The abscisic acid receptor PYL9, a plant hormone sensor, poses a mixed chemical problem at this site. Two loops offer greasy surface around Phe65, Leu89 and Pro90. Beside them runs a helix that alternates charge (Asp156, Glu163, Arg167) with bulk (Tyr160, Phe161, Leu165), and an exposed strand edge, Ser36 to Lys40, has backbone groups free to pair. A binder has to satisfy all three at once. Here a 66-residue minibinder tries, with two strands and two helices. Every structure and every binding outcome below is computed from models, not measured.

Target, PYL9: MMDGVEGGTAMYGGLETVQYVRTHHQHLCRENQCTSALVKHIKAPLHLVWSLVRRFDQPQKYKPFVSRCTVIGDPEIGSLREVNVKSGLPATTSTERLELLDDEEHILGIKIIGGDHRLKNYSSILTVHPEIIEGRAGTMVIESFVVDVPQGNTKDETCYFVEALIRCNLKSLADVSERLASQDITQ
Starting binder: MRRRRLLVFYDEDFDTQTYNWVDDDDDEDDDSIIRRREEYKEMMREASGNGEDALAFLLALFLLKR

Predicted structure:
């Protein structure tokens, strides 16, 4: 049976994924900003993946460049997390606000409001979706962002480099969650 | 007039898809955009040296400082 692949440069994910990205992952993007969305397919059930993503207070559980995280106040909409970046990197801290946490629809929204990095006016949305991968429960993760283009950079440079950071985070999310799923399967 | 289309790119190193909004009115064609992204990818690989993902992240931040 011929697999119906999307035309042009369209890749895995089908037309439903493209439509979901257009509808739910399109950020208002001003002239001095850039925006993009990334998709990762993870061979772990949704509840394991979401259990890592939803912990606003513990991003280090999957984000490879985070050494520790301190939450100011109770974790709720509007809460701030102070993220400490691992040593040897050109940034040391990031202050980030929880904008949206929907455990029913599996939506996480975050805004970066401070830190000694160059990501200004950064907002992101992350959603997870159940799927079947090779006959087993899996998860499609979509993470999108909008951010200012720093003075002296192009939109392409800025988008590509933020995408690279997200790729690292999503790869680590996959590694951790798939390891957890593998441990469960042996039971 | 701002009409946009989505271009989808696949990164084989990370097994991820990237969706970018591109203006239809832009003079730049898709092949040019694809070529530039491949150049960035190669630059990141070369800057990483022996393949540390942390070094690629550091160099991404460095390029933003230019």
């Amino acid at each position: 049976m011929m697999d119906g692949v999307e035309g042009g440069t369209a890749m895995y994910g089908g037309l439903e994924t493209v439509q979901y990205v257009r509808t739910h992952h399109q950020h208002l993007c001003r002239e001095n900003q850039c925006t993009s969305a990334l998709v990762k397919h993870i061979k772990a059930p949704l509840h394991l993946v979401w259990s890592l993503v939803r912990r606003f207070d513990q991003p280090q559980k999957y984000k490879p460049f985070v050494s520790r995280c301190t939450v100011i106040g109770d974790p709720e909409i509007g809460s701030l997390r102070e993220v400490n970046v691992k040593s040897g990197l050109p940034a040391t801290t990031s202050t980030e606000r929880l904008e949206l946490l929907d455990d029913e629809e599996h939506i996480l929204g975050i805004k970066i409001i401070g830190g000694d990095h160059r990501l200004k006016n950064y907002s992101s949305i992350l959603t997870v979706h159940p799927e079947i991968i090779e006959g087993r429960a899996g998860t499609m993760v979509i993470e999108s962002f909008v951010v200012d283009v720093p003075q002296g950079n192009t939109k392409d440079e800025t988008c590509y480099f933020v995408e690279a950071l997200i790729r690292c985070n999503l790869k680590s999310l996959a590694d951790v969650s798939e390891r957890l799923a593998s441990q469960d399967i042996t039971q | 007039m701002r009409r946009r289309r989505l271009l989808v790119f696949y990164d084989e190193d990370f097994d991820t898809q990237t969706y970018n909004w591109v203006d239809d009115d832009d003079d730049e064609d898709d092949d040019s955009i694809i070529r530039r992204r491949e150049e960035y990818k190669e630059m990141m690989r070369e800057a990483s040296g022996n393949g540390e993902d942390a070094l690629a992240f550091l160099l991404a931040l460095f390029l933003l400082k230019r």

Each step makes one or more swaps in the parent sequence, the best binder so far. Try to guess each answer before reading on.

The first step is V8G/L61I. In strand 1, binder Val8 packs on target Met11; in helix 2, binder Leu61 packs on target Pro90. Should V8G/L61I be considered a gain-of-binding variant?

Prediction: No, binding is expected to be neutral, and the parent sequence stays. Gly8 has no steady contact and Ile61 only grazes target Arg118. Probably neither original contact carries much of the binding.

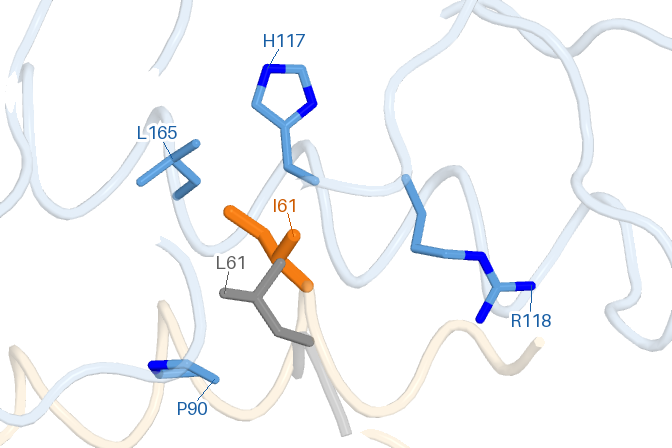
Close-up of L61I near target Pro90, His117, Arg118 and Leu165, with the old side chain gray, the new one orange and the target's residues blue. Throughout, dashed lines are the polar contacts of just the one model drawn; some don't hold up in repeat predictions, and the text doesn't count them.

Next comes L6F/Y19E/L63Y. Binder Leu6 (strand 1) packs on target Arg22. Binder Tyr19 (strand 2) lies against target Val18, Val21, Ala37 and Val39, and its backbone bonds to Ser36 and Ala37. Binder Leu63 (helix 2) packs on target Phe161, with a backbone hydrogen bond to Asn153. Should L6F/Y19E/L63Y be avoided?

Prediction: Yes, binding is expected to drop by a large margin, so the parent sequence stays. The model gives no trustworthy placement, so there are no new contacts to read. A negative charge at 19, among greasy target residues, is a likely contributor, but three swaps share the blame.

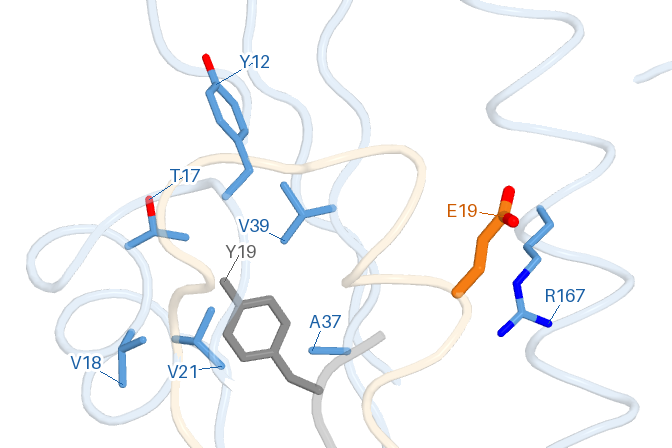
Close-up of Y19E, laid onto the earlier design's pose, with target Tyr12, Thr17, Val18, Val21, Ala37, Val39 and Arg167.

The next step, L59I/L61R, sits in helix 2. Binder Leu59 has no steady target contact, and Leu61 packs on target Pro90. Is binding to the target preserved in the L59I/L61R variant?

Prediction: Preserved and much improved; both swaps carry forward into a new parent sequence. The pose shifts. Ile59 now packs on target Ala164 and Leu165, a greasy match that may help, while Arg61 finds no steady partner. Elsewhere, binder Arg4 gains a side-chain hydrogen bond to the backbone of target Cys29. The two swaps can't be separated.

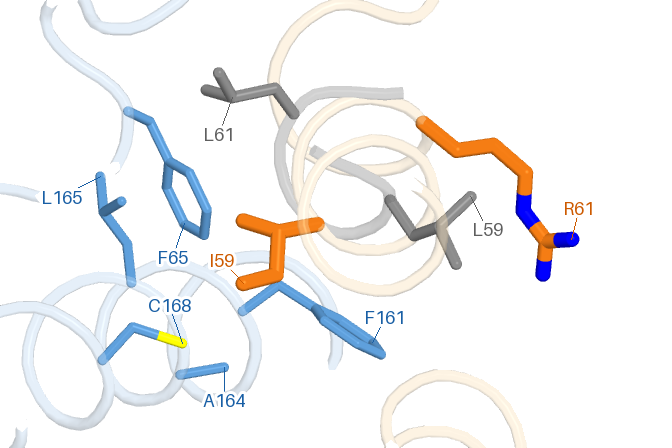
Close-up of L59I and L61R, with the old binder laid onto the new pose, near target Phe65, Phe161, Ala164, Leu165 and Cys168.

Now F9Q/F14Q. Binder Phe9 (strand 1) has no steady target contact. Binder Phe14, in the loop between the strands, packs on target Arg167, Cys168 and Lys171, and its backbone bonds to Lys40. Should F9Q/F14Q be considered a gain-of-binding variant?

Prediction: No, it is expected to lose much of its binding, and the parent sequence stays. Gln14 keeps the backbone bond but touches only Arg167 with its side chain. Losing the aromatic ring is a plausible cause, though F9Q came along too.

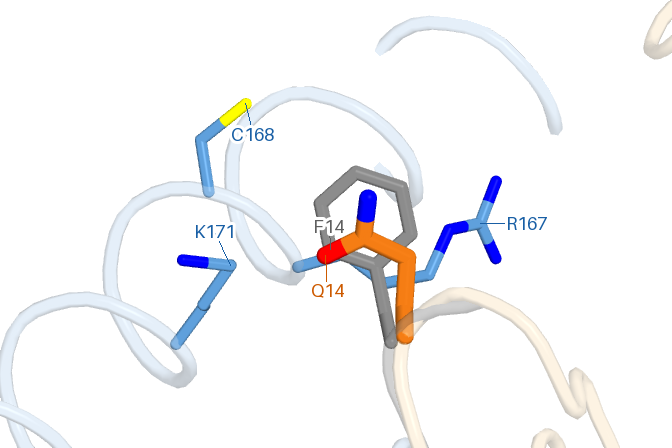
Close-up of F14Q with target Arg167, Cys168 and Lys171.

In helix 1, consider R37Q/Y40W. Binder Arg37 packs on target Tyr160 and forms a salt bridge with Glu163, despite target Arg167 nearby. Binder Tyr40 packs on target Asp156, Glu157, Tyr160 and Phe161. Should R37Q/Y40W be avoided?

Prediction: Yes, binding is expected to drop sharply, and the parent sequence stays. Gln37 grazes its old neighbors without a salt bridge, since it has no charge to offer Glu163. Trp40 holds on to Glu157 and Tyr160 but loses Asp156 and Phe161. Either swap could be responsible.

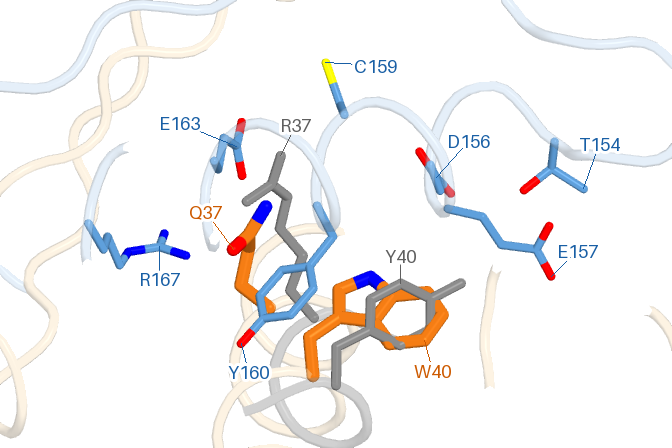
Close-up of R37Q and Y40W with target Thr154, Asp156, Glu157, Cys159, Tyr160, Glu163 and Arg167.

The next step, D11T/T16V, concerns the two strands. Binder Asp11 forms a salt bridge with target Arg167. Binder Thr16 hydrogen-bonds to that same arginine and packs on it and on target Lys40. Is binding to the target preserved in the D11T/T16V variant?

Prediction: No, it is expected to be greatly reduced, and the parent sequence stays. Thr11 and Val16 still touch Arg167, and Val16 adds Leu38, but the salt bridge and the hydrogen bond are gone. It seems that Arg167 needs polar or charged partners, not just contact.

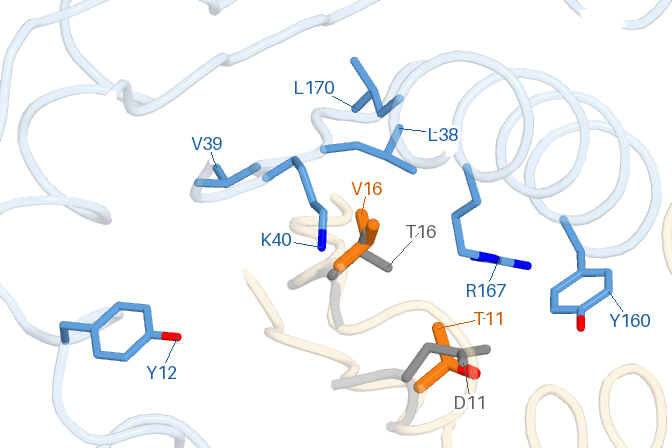
Close-up of D11T and T16V with target Tyr12, Leu38, Val39, Lys40, Tyr160, Arg167 and Leu170.

Now F14Y/N20Y. Binder Phe14 makes the loop contacts described above. Binder Asn20, in strand 2, hydrogen-bonds to target Ser36 and to the backbone of Thr35. Should F14Y/N20Y be considered a gain-of-binding variant?

Prediction: Yes, it is expected to gain binding, and both swaps join the parent sequence. Tyr14 repeats the contacts of Phe14. Tyr20 turns to the target helix, hydrogen-bonding to Asp156 and packing on it and on Cys159. A residue with both a ring and a hydroxyl suits that mixed spot, which may explain the gain.

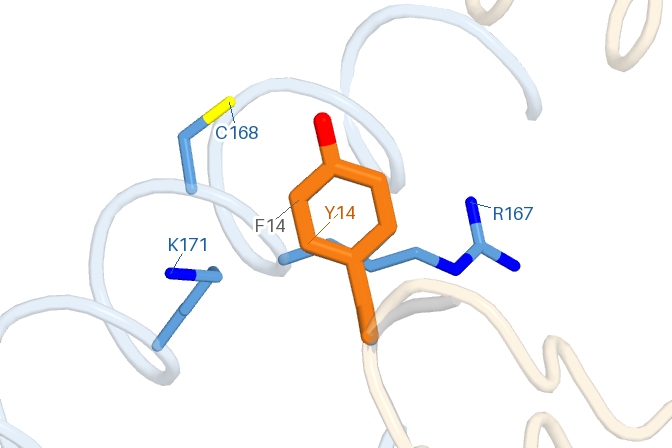
Close-up of F14Y with target Arg167, Cys168 and Lys171.

Back in helix 2, the step is E52A/A56P. Binder Glu52 packs on target Phe65, and binder Ala56 on target Phe65 and Leu89. Should E52A/A56P be avoided?

Prediction: Yes, binding is expected to drop, and the parent sequence stays. Ala52 is too short to keep a steady contact, which may account for part of the loss. Pro56 touches the same two residues as before, so the contacts don't reveal its share.

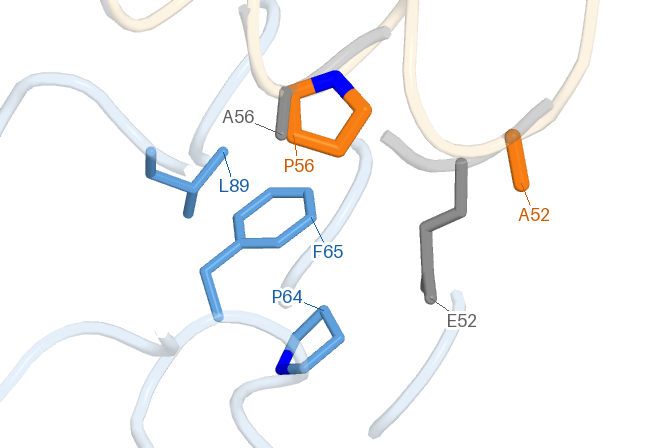
Close-up of E52A and A56P with target Pro64, Phe65 and Leu89.

In strand 2, try Q17T/T18S. Binder Gln17 pairs backbone to backbone with target Val39. Binder Thr18 packs on target Glu163 and hydrogen-bonds to Arg167. Is binding to the target preserved in the Q17T/T18S variant?

Prediction: Yes, it is expected to be essentially preserved, though not improved, so the parent sequence stays. Thr17 keeps the backbone pairing, and Ser18 moves its hydrogen bond to Glu163. Both new residues are small and polar, which probably makes them easy substitutes here.

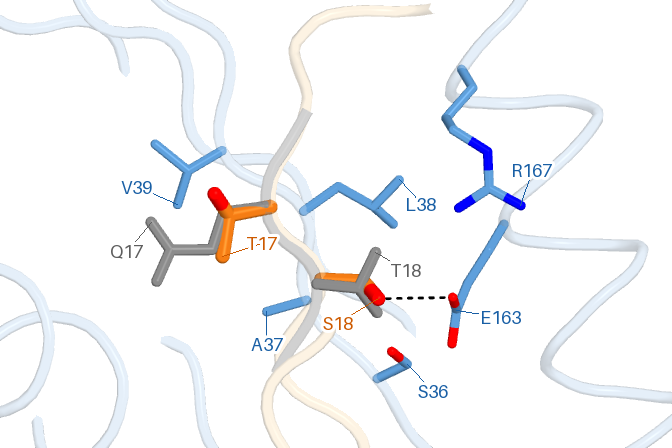
Close-up of Q17T and T18S with target Ser36, Ala37, Leu38, Val39, Glu163 and Arg167.

R2N/L6Q works at the start of the chain. Binder Arg2 packs on target Glu31, and binder Leu6 on target Arg22. Should R2N/L6Q be considered a gain-of-binding variant?

Prediction: No, it is expected to lose binding, and the parent sequence stays. Neither Asn2 nor Gln6 has a steady target contact. Asn2 also lacks the positive charge that suits Glu31, one possible reason among others, since binder Trp21 loses contacts as well.

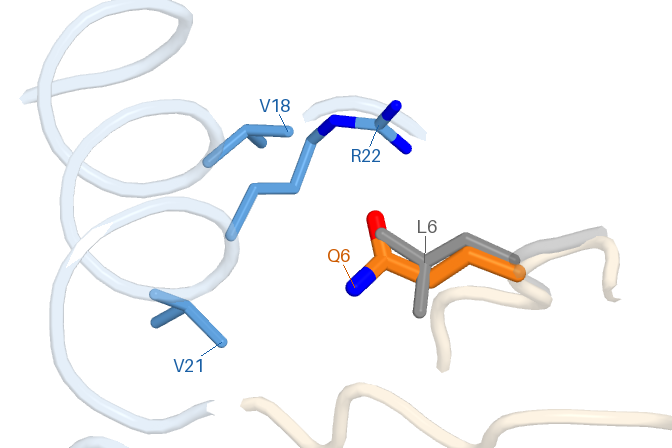
Close-up of L6Q with target Val18, Val21 and Arg22.

Y19D/A56L returns to two familiar positions. Binder Tyr19 packs on target Val18, Val21 and Val39 and pairs through its backbone with Ala37. Binder Ala56 packs on target Phe65 and Leu89. Should Y19D/A56L be avoided?

Prediction: Yes, binding is expected to fall steeply, and the parent sequence stays. Again the model cannot place the binder reliably, so its contacts can't be read. An acidic residue facing valines is a likely problem, but A56L is not cleared.

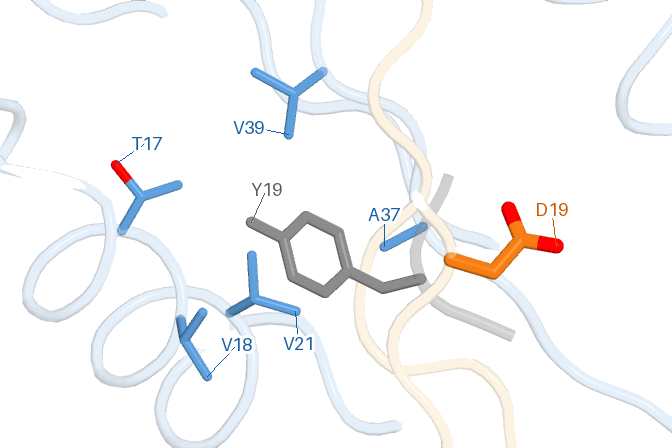
Close-up of Y19D, laid onto the earlier design's pose, with target Thr17, Val18, Val21, Ala37 and Val39.

Next is K41Y/R61N. Binder Lys41, in helix 1, makes a backbone hydrogen bond to target Tyr160. Binder Arg61, in helix 2, has no steady contact. Is binding to the target preserved in the K41Y/R61N variant?

Prediction: No, it is expected to be much reduced, and the parent sequence stays. Tyr41 packs on target Tyr160 and Arg167 and hydrogen-bonds to the latter, while Asn61 still touches nothing steadily. But the pose shifts, and binder Arg2 and Thr16 lose partners. These contacts don't fully explain so large a drop.

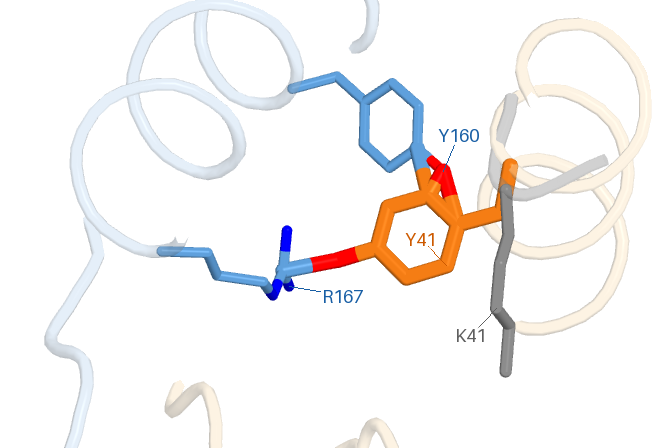
Close-up of K41Y with target Tyr160 and Arg167.

Y14V/K65L alters two loops. Binder Tyr14 packs on target Arg167, Cys168 and Lys171, with its backbone bonded to Lys40. Binder Lys65 just grazes target Arg118. Should Y14V/K65L be considered a gain-of-binding variant?

Prediction: No, it is expected to lose binding, and the parent sequence stays. Leu65 gains target Pro90, but Val14 keeps only Arg167 and the backbone bond. Valine is smaller than tyrosine and has no ring, which may be why it covers less.

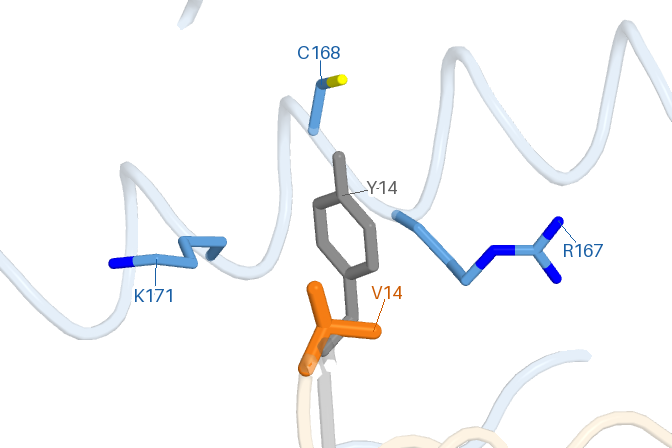
Close-up of Y14V with target Arg167, Cys168 and Lys171.

F57R/L64A changes the end of the binder that faces the target's loops. Binder Phe57 (helix 2) packs on target Pro90, and binder Leu64 on target His117. Should F57R/L64A be avoided?

Prediction: No, it is expected to boost binding, and both swaps enter the parent sequence. Arg57 hydrogen-bonds through its side chain to the backbone of target Gly88, a possible source of the gain. Ala64 makes only glancing contacts, so its role is unclear.

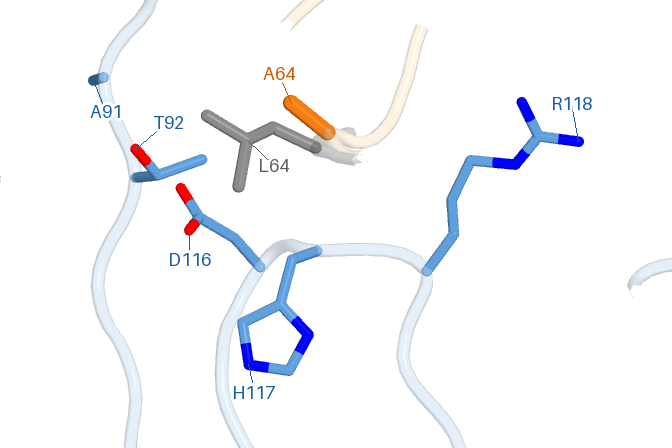
Close-up of L64A with target Ala91, Thr92, Asp116, His117 and Arg118.

Now E28F/R37K. Binder Glu28, in a loop, sits near target Asp156, a like charge. Binder Arg37 packs on target Tyr160 and forms its salt bridge with Glu163. Is binding to the target preserved in the E28F/R37K variant?

Prediction: No, it is expected to be far weaker, and the parent sequence stays. Phe28 finds no steady contact, and Lys37 pairs with target Asp156 instead of Glu163. The pose shifts, and binder Arg2 and Arg4 lose contacts. Keeping the positive charge at 37 is evidently not enough to rescue this pair of swaps.

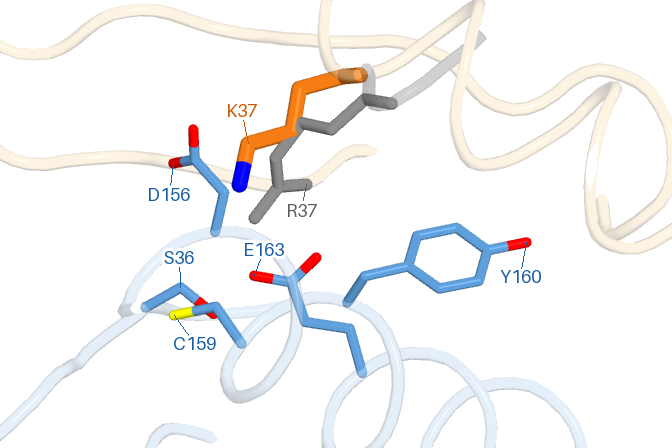
Close-up of R37K with target Ser36, Asp156, Cys159, Tyr160 and Glu163.

R4F/A60F/R61S combines strand 1 and helix 2. Binder Arg4 packs on target Cys29 and hydrogen-bonds to its backbone. Binder Ala60 packs on target Pro90, and Arg61 grazes Arg118. Should R4F/A60F/R61S be considered a gain-of-binding variant?

Prediction: Yes, it is expected to gain binding, and all three swaps are kept. Phe60 reaches target Phe65, Val85, Leu89, Pro90, Ala91 and Leu165, so a large ring in greasy surroundings is a likely contributor. Phe4 keeps Cys29 but loses the hydrogen bond, and Ser61 barely meets Pro90.

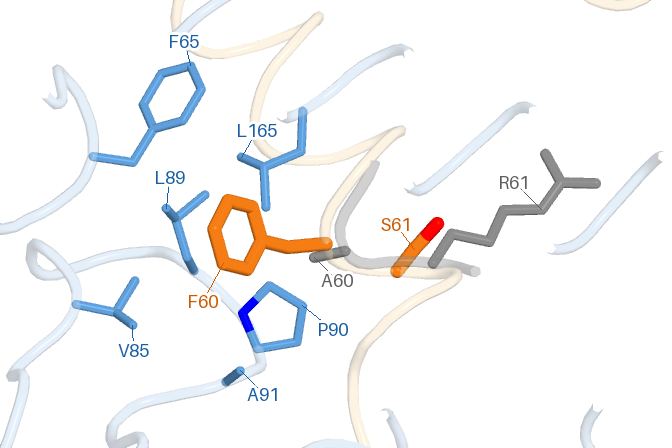
Close-up of A60F and R61S with target Phe65, Val85, Leu89, Pro90, Ala91 and Leu165.

That last parent sequence is the best overall, predicted to bind far better than the start. It carries R4F, F14Y, N20Y, F57R, L59I, A60F, L61S and L64A.

Best binder: MRRFRLLVFYDEDYDTQTYYWVDDDDDEDDDSIIRRREEYKEMMREASGNGEDALARLIFSFLAKR

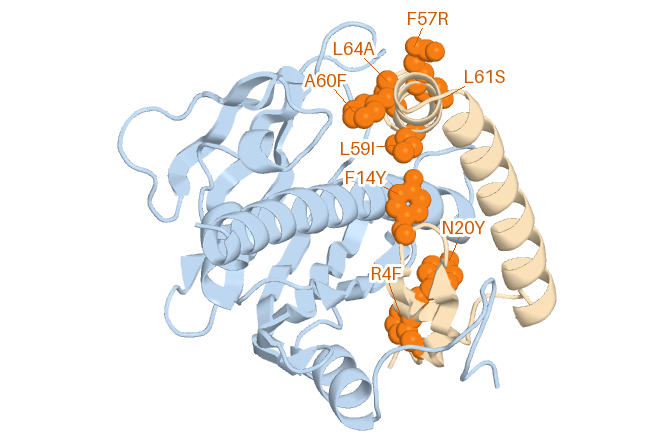
The whole final complex, target pale blue and binder pale orange, with the side chains that differ from the start shown as orange spheres.

What does this target want from a binder? The predictions favor a large aromatic at 60 for the greasy patch around Phe65, Leu89 and Pro90, with Ile59 beside it on Ala164 and Leu165. They favor an aromatic at 14, where Gln and Val both accompany losses, and tyrosine at 19, where Glu and Asp both accompany steep ones. Tyr20 suits Asp156 and Cys159. For the charged helix, keep Arg37 facing Glu163, since neither Gln nor Lys holds up in the pairs tried, and keep Asp11 and Thr16 on Arg167. Leu6 also looks worth keeping.

Other positions seem more forgiving: 17 and 18 accept small polar residues, and 61 varies widely without a clear preference. Avoid acids among the valines, and avoid trading a charged or hydrogen-bonding partner of Arg167 for mere contact. Nearly all these swaps were tested in company, so each lesson is a lead to test alone, not a settled rule.